The target was a DUF922 domain-containing protein from an unclassified Rhodanobacter, possibly a single domain of it: MGLRIRQVLAAVVIGTTSCVASANDVLLVHYDIVGKSANDLRQELNTKGPTDKDGKRFDGITQWHVAWTFHYAPTTEGCKLTEIRTSVEGTTTLPRWVDGSNASNSLIRKWQDYMAALSLHEDGHYAHGVGAAKEIEALGQSFHVSDNCSTIAKAFNDQASSILERYKAMDATYDNDTNHGQTQGARFP

The starting binder was a nanobody of 123 residues: QVQLVESGGGLVQAGGSLRLSCAASGSNLIFLIMGWYRQAPGKERELVAAIKFDGSTNYADSVKGRFTISRDNAKNTVYLQMNSLKPEDTAVYYCNFLAPNILLPGGSSKVYWGKGTPVTVSS

A model of the two together, with the target as the first chain:
Amino acid sequence: MGLRIRQVLAAVVIGTTSCVASANDVLLVHYDIVGKSANDLRQELNTKGPTDKDGKRFDGITQWHVAWTFHYAPTTEGCKLTEIRTSVEGTTTLPRWVDGSNASNSLIRKWQDYMAALSLHEDGHYAHGVGAAKEIEALGQSFHVSDNCSTIAKAFNDQASSILERYKAMDATYDNDTNHGQTQGARFP
Amino acid sequence: QVQLVESGGGLVQAGGSLRLSCAASGSNLIFLIMGWYRQAPGKERELVAAIKFDGSTNYADSVKGRFTISRDNAKNTVYLQMNSLKPEDTAVYYCNFLAPNILLPGGSSKVYWGKGTPVTVSS
């Protein structure tokens, strides 16, 4: 059972300054697993876990999306951004062990330790989206062009998109560096 | 190159307190997550606490209510206040930072580990 995530264009809301990035807006989705032994649970993870776009299966997955809006105005020397807002949306899919209440205490503790580590690993994926949004905001706070205002939107969007692509690449490197969280303790059994 | 330097470990009686700190040296990195792990003799390294860039926190169940993690972004430093210490808290404590290197072309992201600071809680 998979949950499909569609990109939703955030409504363009031209607000005043404020806490726009009400951070930590991650939708948590679970897939249910059952088992009375570590081997049972490992087999359920291997068969029910989410897949990426290439069909590779993982115990957990995080998808994130960054959106931005901005305003600009003419200046005596060209054009400058007058407002920048970003938002980050994310979905994290994690397992839920639904029939474990009567399992051995040692298995329950091992599962809890694993879930804490897996959750933290997935938080690391989402944190890359937050980093991208913060850098795009910083770019926009002093962004200007010496031309008239006909070029500033493309110029800004090109640089913001470059930032986003760098964070996507860093997110991929994070998985390689941590072996999908195993170096962070996300290993079961 | 990034180096993590832990301090604040040592010997303490049960019921006592310690404050660990870990500072990152190195250029121009944003630390997205800062955290603490521990490893007791003969055991695997386990997560203790983590704090994200927005200040939100995550704690192992065994330390909730006793330990408090905090960070100072200006100093690239993470802290672990450990209260009501028990002998089972005896371990080597490692700091751990997730940092994308935004200055490199093409980008890279790494998880950095400290060398560890021992904590012993005597009964």

Both chains were numbered sequentially, without an antibody numbering scheme. All structures and outcomes described here were computed, and none was tested in the laboratory.

The site was largely helical, formed by target residues between Arg109 and Glu135 and between Arg166 and Gln184. In the starting model, the binder's Leu47, Ala50 and Ile33 gathered around target Leu120, while Leu32 lay against target Ala127 and His128. CDR2 reached target Asp123 and Lys134, and CDR3 covered a surface that included target Tyr167, Met170, Tyr174 and Asp177. Each mutant was made from the running best and compared with it.

The first mutant, Phe53Ile in CDR2, was a better predicted binder. The phenylalanine had rested against target Lys134, and the isoleucine kept that contact while also meeting target Val130. A compact, branched side chain probably fitted between the valine and the aliphatic stem of the lysine more easily than a flat ring. This mutant became the running best.

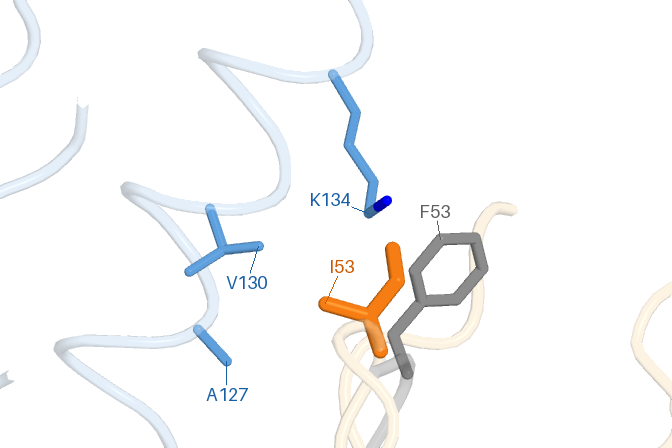
Phe53Ile beside target Ala127, Val130 and Lys134, with the old side chain in gray, the new one in orange and target residues in blue. Here and below, any dashes link polar atoms that lie close in one sampled model; the discussion ignores those that don't recur across predictions.

Combining Leu98Ile and Gly106Ser, both in CDR3, sharply reduced predicted binding. Leu98 had been seated against target Gly124, His128 and Tyr174, whereas Gly106 only grazed target Ala169. The mutant could not be placed reliably on the target. Branching nearer the backbone might have spoiled the fit at 98, or losing glycine might have strained the loop, but the two effects could not be separated. Neither replacement was kept.

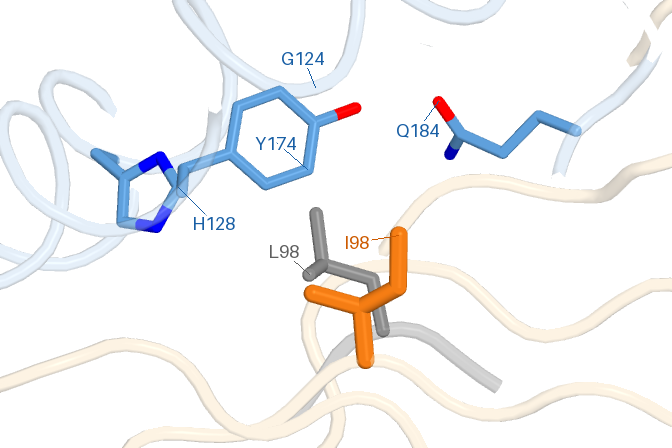
Leu98Ile with target Gly124, His128, Tyr174 and Gln184.

With Lys110Glu in CDR3, the nanobody was expected to be a much weaker binder. The lysine had lain against target Asp177, and no dependable binding arrangement emerged once its charge was reversed. Repulsion between the two carboxylates was a plausible cause, and lysine was retained.

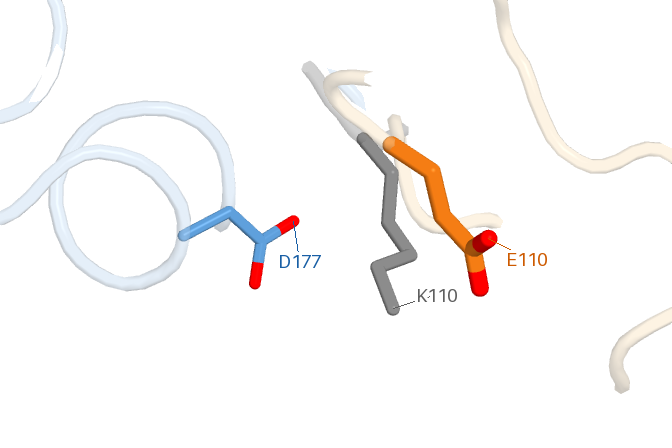
Lys110Glu and target Asp177.

The next mutant paired Lys52Ile in CDR2 with Ile102Leu in CDR3, and predicted binding was greatly improved. Lys52 had formed a salt bridge with target Asp123; the isoleucine gave this up but lay against both Asp123 and Ala127. Ile102 had by then been touching target Met170, whereas the leucine found no lasting partner.

The surrounding interface shifted too. Binder Ile33 moved from target Asp123 to Gly124, Ile53 reached target Ala127, and framework Glu44 formed a salt bridge with target Arg187, while Leu98 drew away from target Gly124 and His128. Closer nonpolar packing along the helix may have outweighed the original salt bridge, since exposed charge pairs compete with water, although neither replacement was tested alone. Both were carried forward.

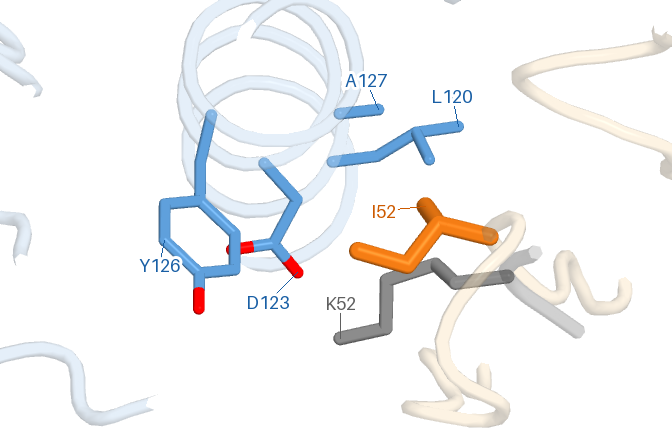
Lys52Ile with target Leu120, Asp123, Tyr126 and Ala127.

Ser109Glu, in CDR3, gave a far poorer predicted binder. The serine had hydrogen-bonded to target His128 and, through its backbone, to target Asp177. With glutamate, the model yielded no trustworthy complex. A longer, negatively charged side chain was probably hard to accommodate so near an aspartate, and the serine stayed.

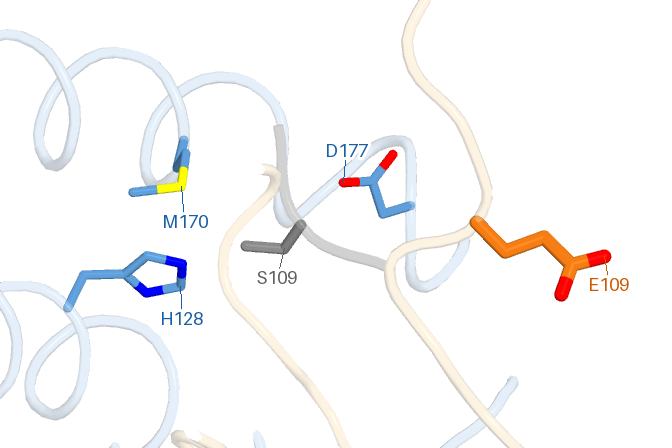
Ser109Glu laid onto the pose of the earlier design, with target His128, Met170 and Asp177.

Predicted binding was improved by Ser56Gly in CDR2. Neither residue made a persistent contact with the target, so the contacts offered no explanation. Glycine tolerates backbone angles that other residues do not, and it may have eased the turn following Ile52 and Ile53. The replacement joined the running best.

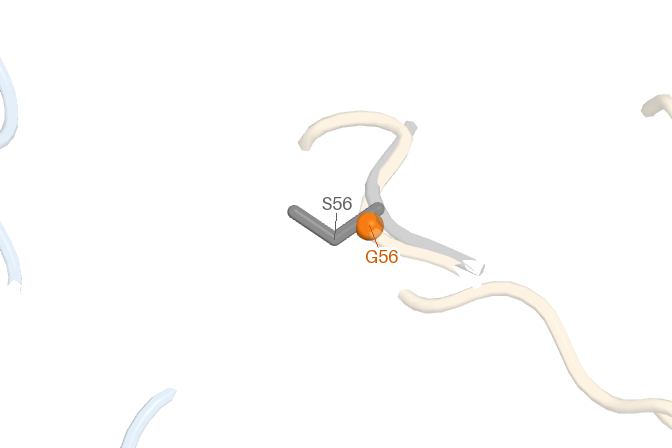
Ser56Gly, with no target residue near enough to be drawn.

Lys110His left predicted binding essentially unchanged. In this background the CDR3 lysine no longer touched the target consistently, and neither did the histidine. Because histidine is mostly uncharged at neutral pH, the result suggested that a positive charge was dispensable here and that the earlier glutamate had suffered from being negative. The running best kept its lysine.

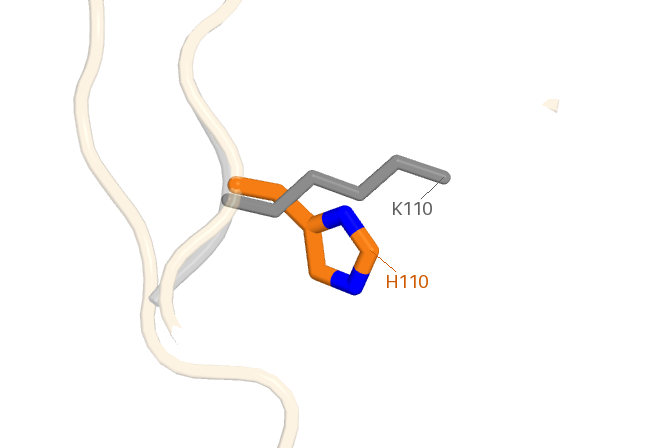
Lys110His, with no target residue within drawing range.

Pro105Gly in CDR3 made no appreciable difference to predicted binding. Neither side of the exchange engaged the target steadily. Since the most constrained residue could give way to the most flexible, rigidity at this point in the loop seemed unimportant. The replacement was not adopted.

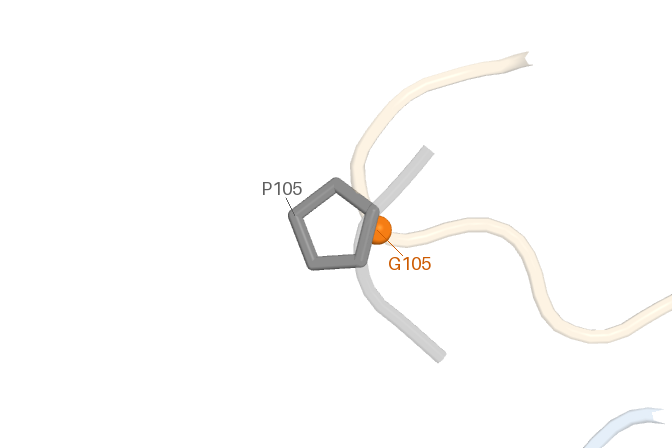
Pro105Gly, which had no target residue close enough to show.

A mutant carrying both Asp54Asn in CDR2 and Lys110His in CDR3 was expected to be a weaker binder. Aspartate and asparagine alike lay against target Val130, and position 110 remained clear of the target. Lys110His alone had been neutral in the same background, which pointed to Asp54Asn, though the contacts did not show why. The carboxylate may have supported the CDR2 turn or complemented nearby target Lys134. Both replacements were discarded.

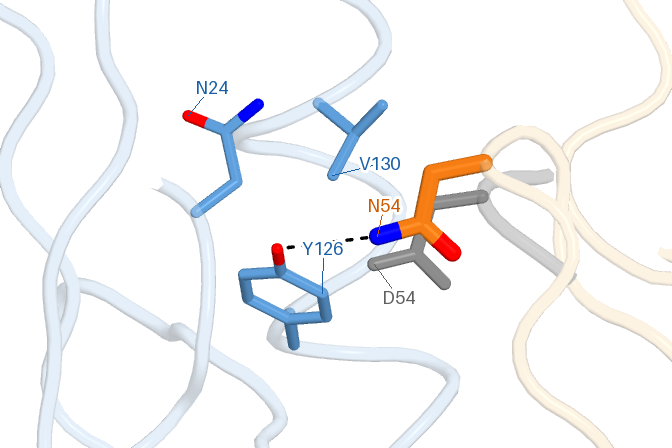
Asp54Asn with target Asn24, Tyr126 and Val130.

After Leu104Asp in CDR3, predicted binding stayed about the same. Neither residue had a stable partner on the target, although a new backbone-to-backbone hydrogen bond appeared between binder Gly107 and target Met170. Tolerance of so large a chemical change suggested that position 104 faced solvent. Leucine remained in the running best.

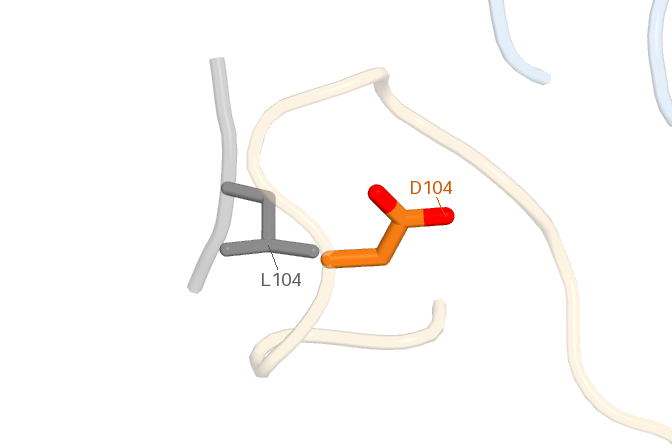
Leu104Asp, with no target residue in its immediate vicinity to draw.

Ile53Tyr in CDR2 greatly reduced predicted binding. The isoleucine had nestled among target Ala127, Val130 and Lys134, and the tyrosine retained the latter two but lost Ala127. As phenylalanine had also fared less well than isoleucine, this patch of helix appeared to prefer a branched aliphatic group to an aromatic ring. Isoleucine was retained.

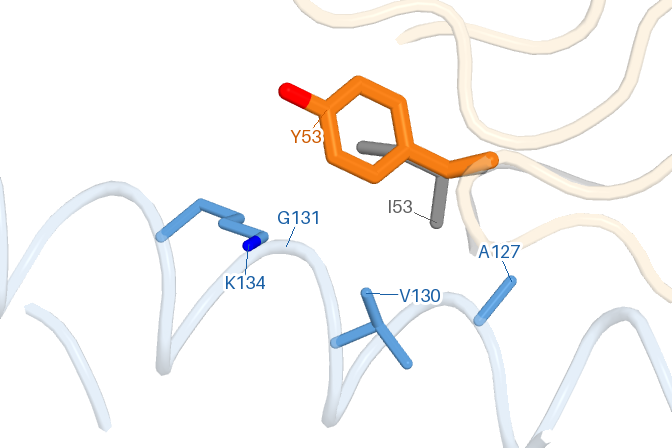
Ile53Tyr against target Ala127, Val130, Gly131 and Lys134.

Together, Ala50Phe in CDR2 and Pro100Asp in CDR3 produced a much poorer predicted binder. Ala50 had sat against target Leu120, and Pro100 against target Tyr167 and Met170; the mutant had no well-defined position on the target. A large ring could have collided with the leucine, and a carboxylate would have been ill suited to the nonpolar surface under the proline. Either or both might have been responsible, and neither was kept.

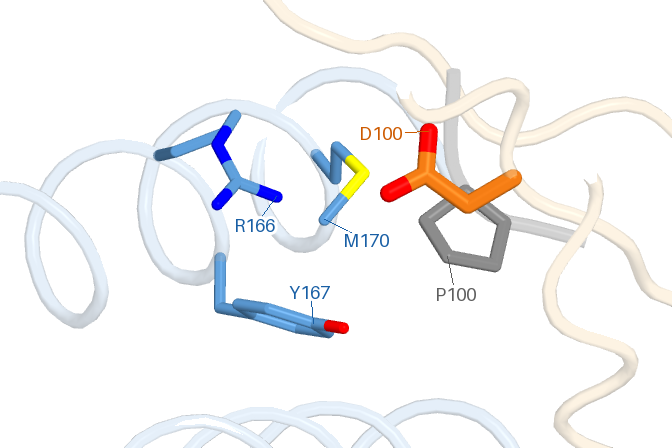
Pro100Asp with target Arg166, Tyr167 and Met170.

Ala50Gly, at the same CDR2 position, was expected to give a stronger binder. Where the alanine methyl had pressed on target Leu120, glycine only brushed it. Binder Asn58 also lost a hydrogen bond to the backbone of that leucine, and Pro100 lost contact with target Tyr167, so the contacts alone did not account for the gain. One interpretation, consistent with the phenylalanine mutant, was that target Leu120 needed room to settle against the nanobody. This mutant became the running best.

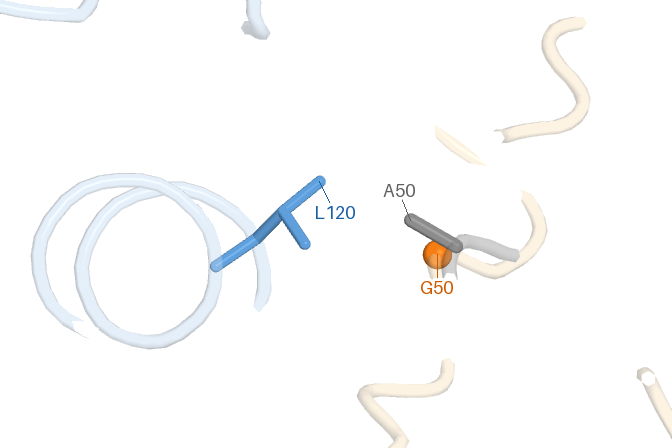
Ala50Gly and target Leu120.

Predicted binding was reduced by Ile33Leu in CDR1. The isoleucine had spanned target Leu120, Gly124 and Tyr174, tying together the two helical parts of the site. Leucine reached only Leu120, and binder Ile53 also slipped away from target Ala127. The isomers are similarly hydrophobic, so the position of the branch probably determined the fit. Isoleucine stayed.

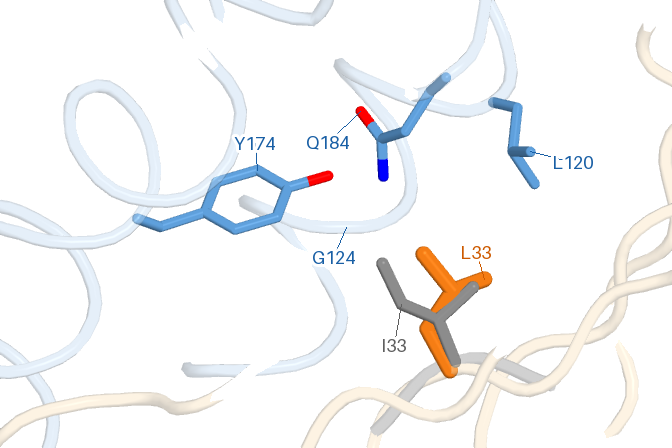
Ile33Leu with target Leu120, Gly124, Tyr174 and Gln184.

Ser108Gly in CDR3 yielded a comparable predicted binder. The serine had hydrogen-bonded to target Asp177, whereas glycine merely skimmed target Met170, Thr173 and Asp177. That hydrogen bond apparently contributed little, perhaps because water could substitute for it. The running best was not altered.

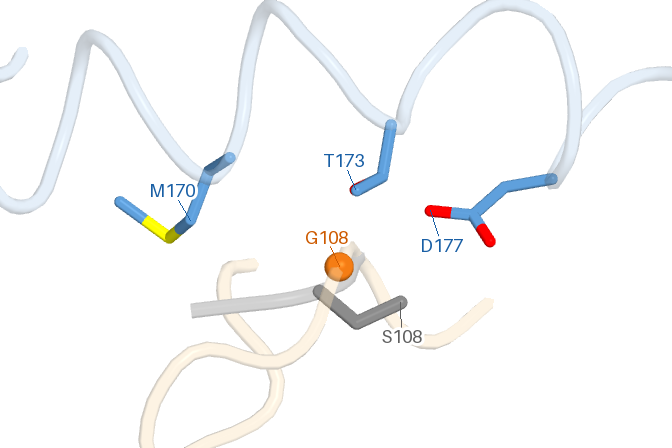
Ser108Gly beside target Met170, Thr173 and Asp177.

With Gly107Asp, also in CDR3, predicted binding was effectively unchanged. Glycine had made glancing contact with target Met170 and Thr173, while the aspartate made no lasting contact, and binder Ile30 parted from target Glu135. The carboxylate could presumably point into solvent at little cost. The replacement was not taken up.

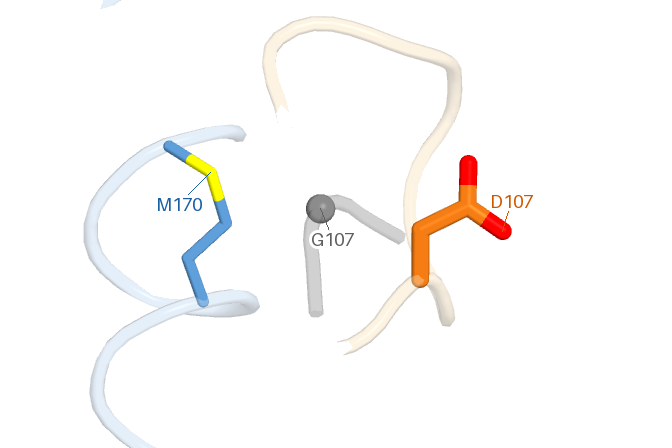
Gly107Asp and target Met170.

The best design overall carried Ala50Gly, Lys52Ile, Phe53Ile, Ser56Gly and Ile102Leu. It had a confidently modelled interface and was expected to be a much stronger binder than the starting nanobody. Its sequence was: QVQLVESGGGLVQAGGSLRLSCAASGSNLIFLIMGWYRQAPGKERELVAGIIIDGGTNYADSVKGRFTISRDNAKNTVYLQMNSLKPEDTAVYYCNFLAPNLLLPGGSSKVYWGKGTPVTVSS

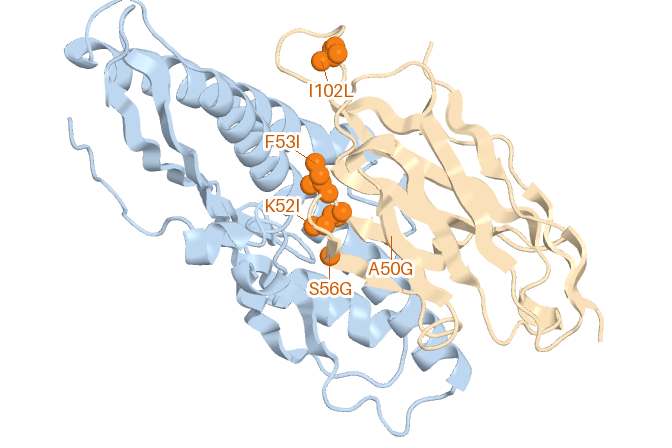
The final complex, with the target in pale blue, the binder in pale orange and side chains that differ from the start as orange spheres.

Overall, the predictions favored closely fitted aliphatic side chains along the target helix running through Leu120, Ala127 and Val130. Isoleucine was preferred at binder position 33, where it also reached target Tyr174, and at 53; it was also part of the favorable pair that replaced Lys52. Binder Leu32 and Leu47 completed this surface. Glycine was favored at 50, opposite target Leu120, and at 56, and aspartate appeared preferable to asparagine at 54.

In CDR3, the predictions supported keeping Leu98 on target Tyr174 and Pro100 on target Met170, though each was replaced only as part of a pair, along with the small, polar Ser109 beside target Asp177. Binder positions 104, 105, 107 and 108 tolerated the replacements tried without predicted gain. The models argued against aromatic rings at 53, leucine at 33, glutamate at 109 or 110 and, less certainly, bulk at 50 or an acidic side chain at 100.